# Nanobody designs against a Ktedonobacteria YCII-related domain-containing protein

Target sequence: MFDIPENMIVYYLRLLKRGPNWTPEETPELEQLQSAHLAYGQKLRAEGKLIINGPLIDNGYLRGCGIFRTASLEEAQALSDADPAVQAGRLVSEVHPWMTFKGIFPD

Starting nanobody (both chains numbered sequentially): QVQLVESGGGLVQAGGSLRLSCAASGFTIGYGEMHWYRQAPGKEREWVAAIDGSDEETHYADSVKGRFTISRDNAKNTVYLQMNSLKPEDTAVYYCNVRRFGGGFGRDSYWGQGTQVTVSA

Backbone model:
């Protein structure tokens, strides 16, 4: 495994993008999906798994990003894939190991 | 604070063209999903076209594809709908709409007052 410098820590950066079932028109069903997506993010934040997240407000192909605090890339990817919007194909997620300085995020 | 004002509607013969404008204030048009909708008398409001914020990708309802073009002018903070080959069934009030993120990451929706388009046979 990559040897992490003592002053650094690895988190997992999630990028959310338009998925294969994305559509420009919004329907009541898609509004319900959006609510479930937001609730899932709130759940992950409450569990301490998702440190911070938010939408990209320029409304393009990239839709949002977030930082996972998990034991592994595999755990972060699994949590991201369980998102209702990802399950429905409205979004697709990528997760990458992301290194930064210790102490940047509050515990 | 967010305001959308449509203009450019009118009476036109079938086969003609009109250009609708939607002047936006209170936000930068690149930070919202901009849409056109229309509502014919006695019918429900239907989606017509959309233009994305950052990549300017455009999308159209099947009923207008190939005839209508949505575009924007960032310097004027304005979205346009060029309507060509107009048909009587295009007769409607046309509404500009923006969806943008609000608090809690929900999406807020704002509507203009509408502009009437009437296409005579």
């Amino acid at each position: 495994m990559f040897d992490i410098p003592e002053n650094m820590i690895v988190y997992y950066l999630r990028l959310l993008k338009r998925g294969p079932n994305w559509t420009p028109e919004e329907t009541p069903e898609l509004e319900q999906l959006q609510s479930a997506h937001l609730a899932y993010g709130q759940k992950l934040r409450a569990e301490g798994k998702l440190i911070i997240n938010g939408p990209l407000i320029d409304n393009g192909y990239l839709r949002g990003c977030g930082i996972f605090r998990t034991a592994s890339l595999e755990e972060a990817q699994a949590l991201s894939d369980a998102d209702p919007a990802v399950q429905a194909g409205r979004l697709v997620s990528e997760v990458h190991p992301w290194m930064t300085f210790k102490g940047i995020f509050p515990d | 604070q967010v305001q959308l004002v449509e203009s450019g509607g009118g009476l036109v013969q079938a086969g003609g063209s009109l250009r609708l404008s939607c002047a936006a204030s209170g936000f930068t048009i690149g930070y919202g999903e901009m849409h056109w909708y229309r509502q014919a008398p006695g019918k429900e409001r239907e989606w017509v076209a959309a233009i994305d914020g950052s990549d300017e990708e455009t999308h159209y309802a099947d009923s207008v594809k190939g005839r209508f073009t949505i575009s924007r002018d960032n310097a004027k903070n304005t979205v346009y709908l060029q309507m060509n080959s107009l048909k009587p069934e295009d007769t409607a009030v046309y509404y500009c709409n923006v969806r943008r993120f609000g608090g809690g990451f929900g999406r807020d929706s704002y509507w203009g007052q509408g502009t009437q388009v009437t296409v005579s046979a």

All structures and binding outcomes here were computed, and none has been measured.

## Design 1

The nanobody received Y31->F, G53->L and R107->K. Y31 (CDR1) had rested on target I57, G53 (CDR2) had grazed target D58 and N59, and R107 (CDR3) had formed a salt bridge with target E26. With these mutations, predicted binding weakened sharply, and the starting sequence remained the incumbent. No reliable pose emerged, so the cause was unclear.

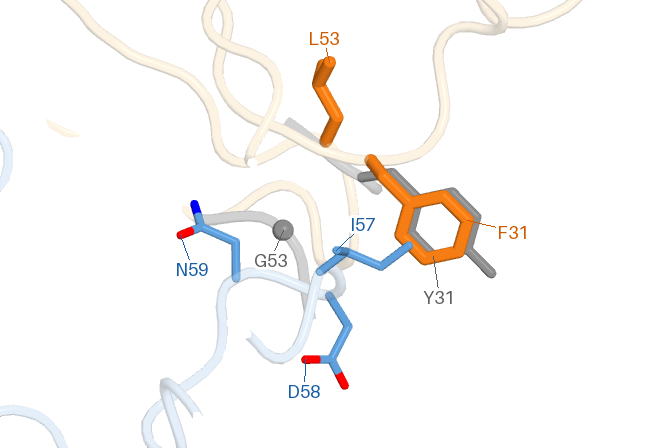
Y31->F and G53->L near target I57, D58 and N59, with old side chains gray, new ones orange and target residues blue. Throughout, dashed lines are the polar contacts of just the one model drawn; the text counts only contacts that most of the models share.

## Design 2

F105->T and R107->N changed CDR3, where F105 had lain against the target's N53, G54 and P55 strand and R107 had paired with target E26. What they did was greatly reduce predicted binding. The nanobody could not be placed with confidence, perhaps because it had lost both an aromatic surface and a salt bridge.

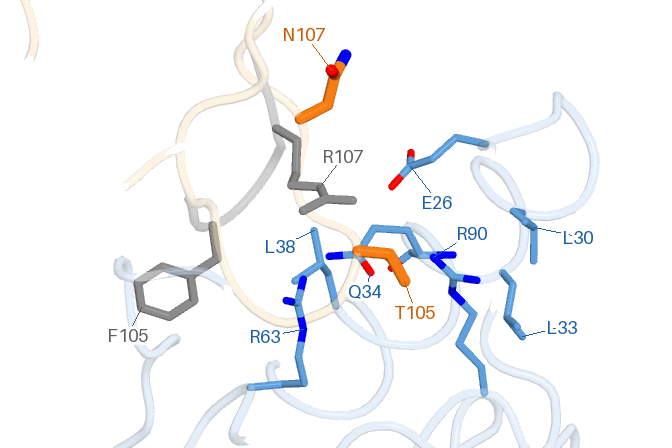
F105->T and R107->N laid onto the earlier pose, with target E26, Q34, L38 and R63.

## Design 3

This design combined Y31->R, S54->Y and H59->I. Y31 had contacted target I57, S54 (CDR2) had hydrogen-bonded to the target backbone at D58 and G60, and H59 (CDR2) had leaned on target W22 and P24. According to the structural model, the mutations decreased binding substantially. The pose was uncertain, though tyrosine may have been too bulky for serine's close approach.

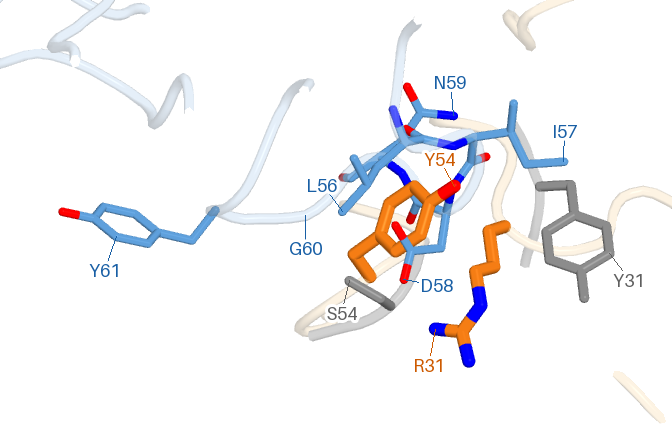
S54->Y and Y31->R laid onto the earlier pose, beside target residues L56 to Y61.

## Design 4

The mutations were E33->G, S54->T and F101->Y. E33 (CDR1) had touched target N59 and paired with R63, but sat near the target's like-charged E26. S54 had bonded to target D58 and G60, and F101 (CDR3) had covered target P55 and I57. With these in place, predicted binding was stronger than for the incumbent, which this design replaced.

Y101 kept the ring's contacts, while G33 and T54 only brushed the target. Relief of repulsion from E26 may have outweighed the lost bonds, although no mutation was tested alone.

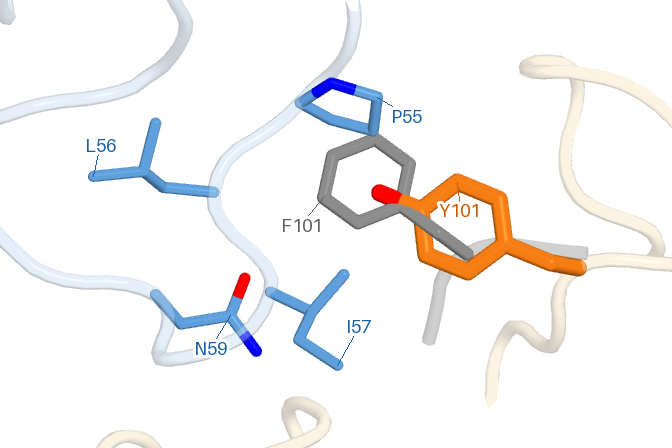
F101->Y beside target P55, L56, I57 and N59.

## Design 5

G33->K, G53->N and R107->N replaced two glycines that skimmed the target around N59 and the arginine paired with target E26. With them, predicted binding weakened, and design 4 stayed the incumbent. No dependable pose showed whether crowding or the missing salt bridge mattered.

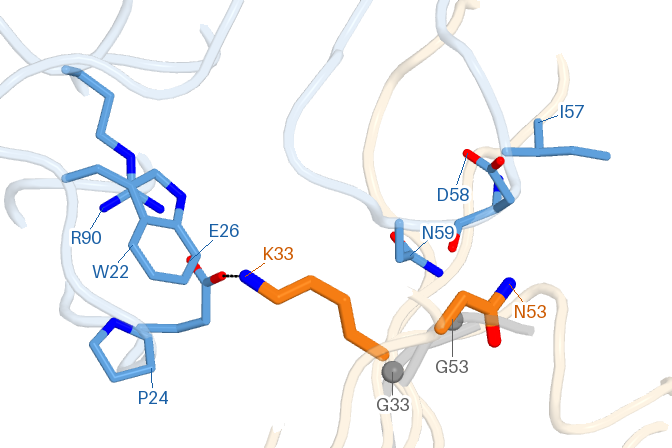
G33->K and G53->N near target E26, D58 and N59.

## Design 6

G32->N (CDR1) and G53->K added side chains where both glycines had lightly touched target N59, and G53 also D58. What they did was leave predicted binding about as it was, so the incumbent stood. N32 remained peripheral, while K53 met target G60 and formed a salt bridge with D58. Exposed salt bridges often gain little over contact with water, which may have applied here.

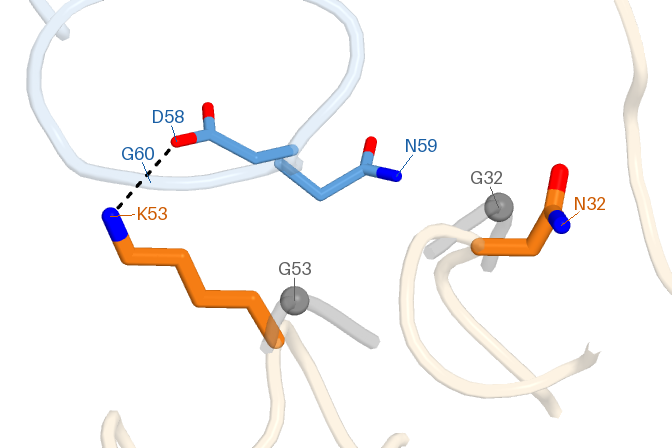
G53->K and G32->N beside target D58, N59 and G60.

## Design 7

This design carried G33->S, H35->Y and R107->D. In CDR1, G33 and H35 had just reached target N59 and P24 respectively, while R107 had paired with target E26. According to the model, the mutations decreased binding severely. The pose was unresolved, but an aspartate facing E26 would probably have turned attraction into repulsion.

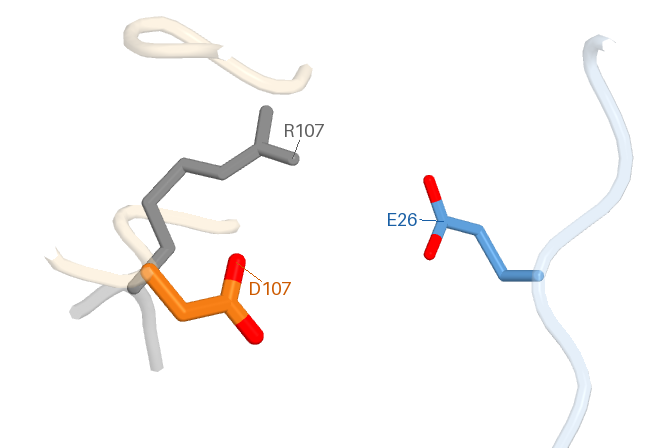
R107->D near target E26.

## Design 8

R99->H and F105->S altered two CDR3 contacts: R99's salt bridge with target E26 and F105's packing on target N53 to P55. With both in place, predicted binding was far weaker than for the incumbent. No convincing pose was found. Histidine is shorter than arginine and mostly neutral, and serine has no ring, so both contacts may have gone.

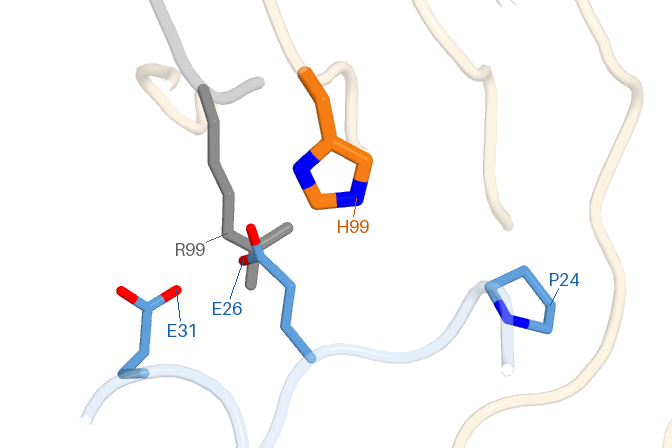
R99->H near target P24, E26 and E31.

## Design 9

The mutations were Y31->L, G32->D and F105->L. In the incumbent, Y31 lay on target D58 with a backbone hydrogen bond to N59, G32 grazed N59, and F105 covered the target strand. With these changes, predicted binding weakened greatly. The placement was unreliable; losing two rings and adding an acid near target D58 were both possible causes.

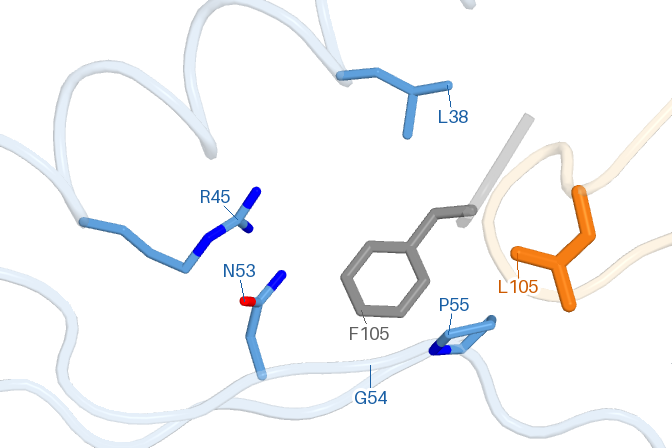
F105->L laid onto the earlier pose, with target L38, R45, N53, G54 and P55.

## Design 10

T28->D and G32->A both fell in CDR1, where T28 had no lasting target contact and G32 only brushed target N59. What the pair did was boost predicted binding, making this the incumbent. The contacts at both positions were unchanged and did not explain the gain. Alanine may have stiffened the loop.

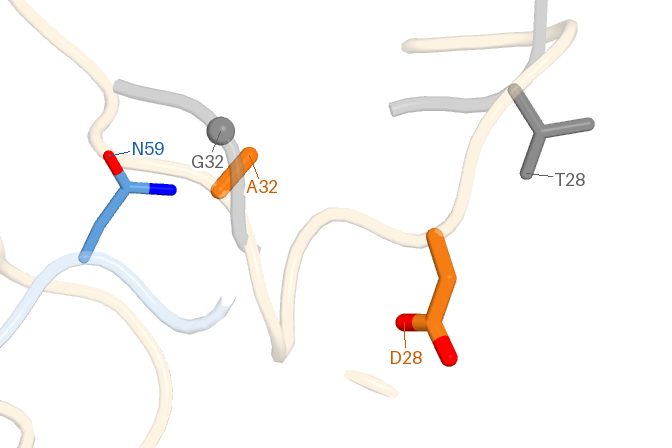
G32->A and T28->D, with target N59.

## Design 11

This design combined G33->N, F105->L and G106->S. G33 had skimmed target N59. F105 now rested on target L38 as well as N53 to P55, and G106 (CDR3) grazed L38. According to the model, the mutations decreased binding markedly.

N33 settled against N59 and S106 stayed marginal, but L105 made only glancing contacts, and the nanobody's T54 lost a hydrogen bond to target D58. Leucine apparently could not replace the broad, flat ring.

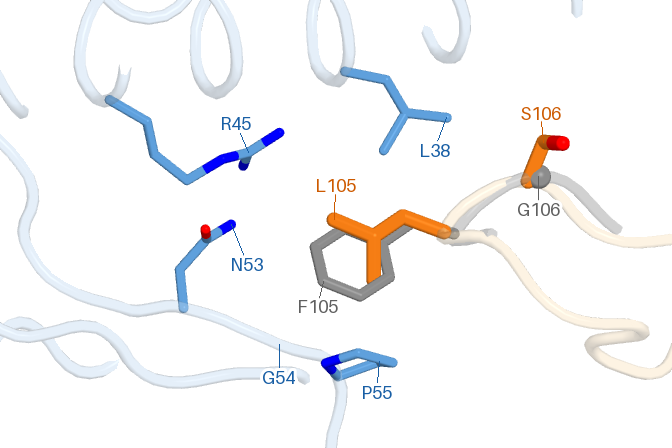
F105->L and G106->S near target L38, R45 and N53 to P55.

## Design 12

D52->F replaced a CDR2 aspartate paired with target R18, and F105->P replaced the ring on target L38 and N53 to P55. With both in place, predicted binding was much weaker than for the incumbent.

The pose shifted. F52 reached target W22, P24 and N59, and the nanobody's E57 took over R18, but P105 only grazed L38. Nanobody G53 and T54 lost their hydrogen bonds to target N59 and D58. Losing the ring at 105 was again a likely cause.

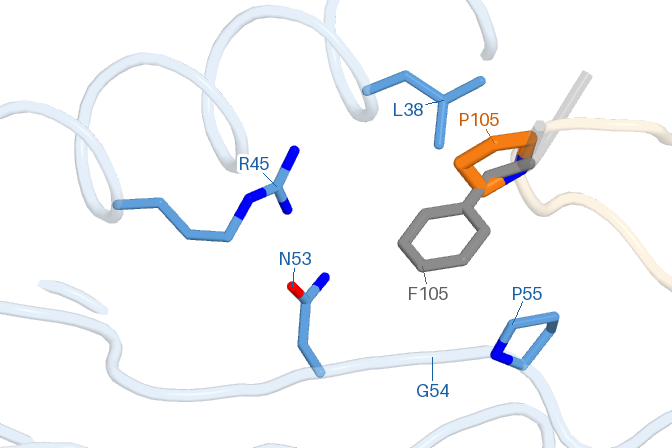
F105->P near target L38, R45 and N53 to P55.

## Design 13

D52->F was paired with G106->T, changing the partner of target R18 and the glycine beside target L38. With these mutations, predicted binding improved, and this became the incumbent.

F52 lay against target W22 and P24, E57 again picked up R18, and T106 still only brushed L38. The new hydrophobic contact probably helped, though T106 could have contributed. The same hydrogen bonds were lost as in design 12, which pointed to F105->P as that design's main problem.

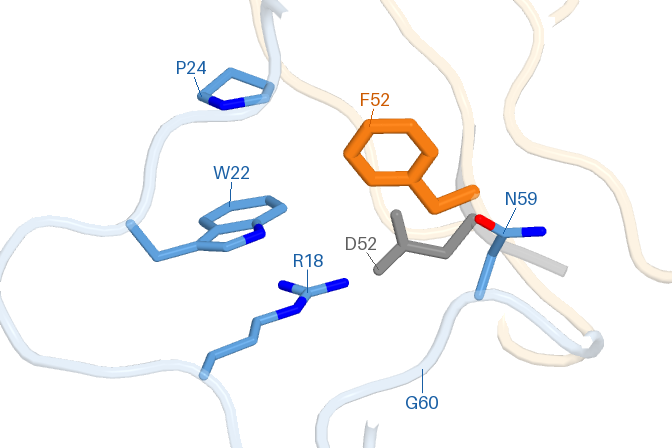
D52->F among target R18, W22, P24 and N59.

## Design 14

The mutations were G53->A and R107->K. G53 had grazed target D58 and N59, while R107 had paired with target E26 and leaned on Q34, close to the like-charged R63. What they did was reduce predicted binding, leaving design 13 the incumbent.

K107 kept the salt bridge but lost Q34, and A53 only brushed D58. Nanobody Y31 and H59 also came away from target D58 and W22, suggesting a looser fit overall.

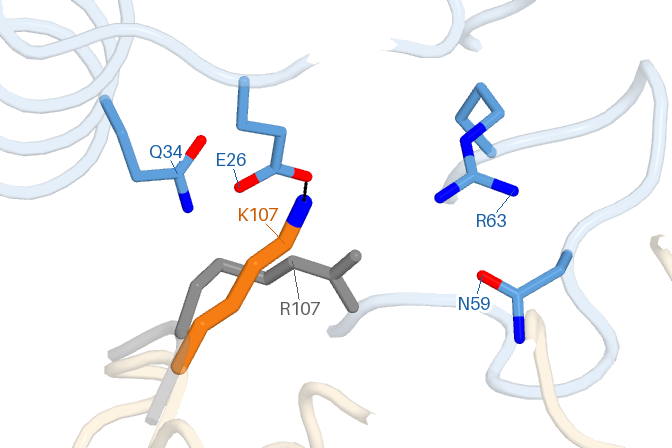
R107->K near target E26, Q34 and R63.

## Design 15

This design carried G33->R, F52->I and R107->S. G33 had skimmed target N59, F52 had covered target W22 and P24, and R107 had engaged target E26 and Q34. According to the model, the mutations increased binding, and the design became the incumbent.

R33 formed a salt bridge with target E26 and a hydrogen bond to N59, despite the nearby R63. I52 fitted against target W22 and N59. Nanobody H35 gained a hydrogen bond to E26, while S107 only grazed it and R99 lost its salt bridge there. R33 seemed to take over E26, perhaps making R107 dispensable, but no single mutation could be credited.

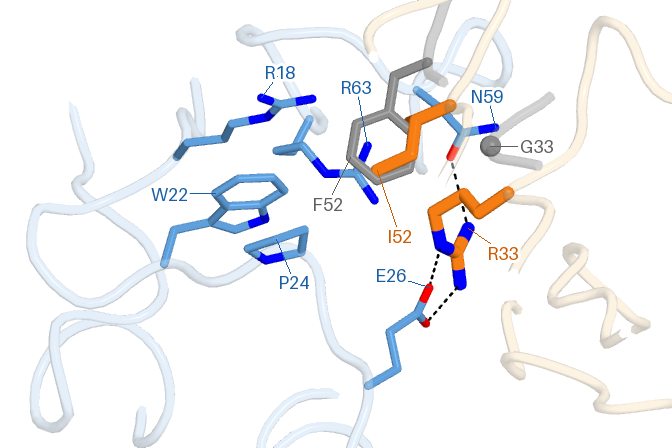
F52->I and G33->R among target W22, P24, E26, N59 and R63.

## Design 16

A32->P and I52->F changed an alanine grazing target N59 and the isoleucine on target W22 and N59. With both in place, predicted binding was weaker than for the incumbent.

P32 stayed marginal, F52 traded N59 for P24, and nanobody R99 regained its salt bridge with target E26. However, T54 lost its packing and backbone hydrogen bond with target D58. Either the rigid proline or the larger ring may have displaced it.

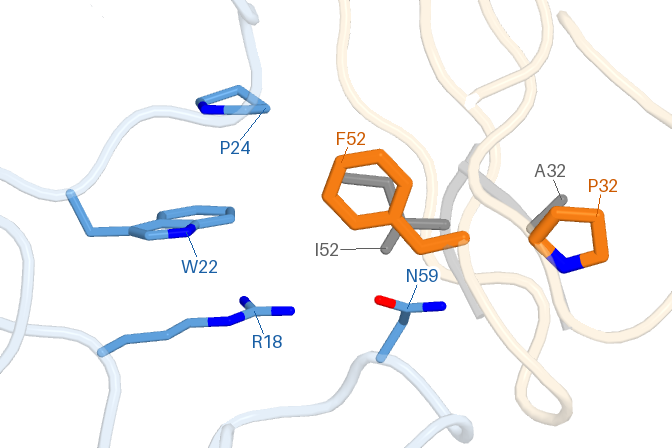
I52->F and A32->P near target W22, P24 and N59.

## Design 17

The mutations were R33->K, I52->T and G53->D. R33 had bonded to target E26 and N59, I52 had rested on target W22 and N59, and G53 had skimmed target D58 and N59. With these changes, predicted binding weakened sharply, and no trustworthy pose remained. Lysine offers fewer hydrogen bonds, threonine less hydrophobic surface, and aspartate could repel D58, so any might have contributed.

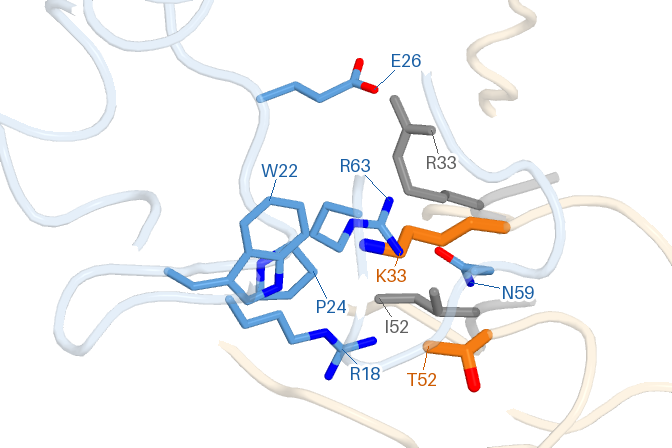
R33->K and I52->T near target W22, E26, N59 and R63.

## What the predictions favor

Design 15 was the best overall, with a confidently modelled interface and far stronger predicted binding than the start. It carried T28->D, G32->A, E33->R, D52->I, S54->T, F101->Y, G106->T and R107->S.

Final sequence: QVQLVESGGGLVQAGGSLRLSCAASGFDIGYARMHWYRQAPGKEREWVAAIIGTDEETHYADSVKGRFTISRDNAKNTVYLQMNSLKPEDTAVYYCNVRRYGGGFTSDSYWGQGTQVTVSA

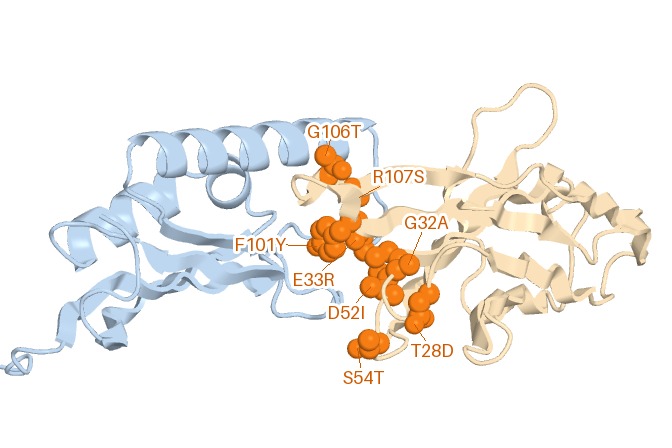
The final complex, with the target pale blue, the nanobody pale orange and side chains that differ from the start as orange spheres.

The predictions favored aromatic rings along the target's N53 to I57 stretch: F105 on N53 to P55, Y101 on P55 and I57, and Y31 on I57. The target's W22 to E25 loop suited hydrophobic or ring-bearing partners, supplied by I52, H59 and framework W47. Charges were matched by R33 at target E26 (supported by H35), R99 at target E31 and E57 at target R18. A small side chain at nanobody position 54 was compatible with backbone bonding to target D58.

The clearest thing to avoid was replacing F105, since every design that did so fared far worse, although always alongside other mutations. The predictions also argued against acids facing target E26 and against removing R107 without another partner such as R33, and no design that replaced G53 improved on its incumbent.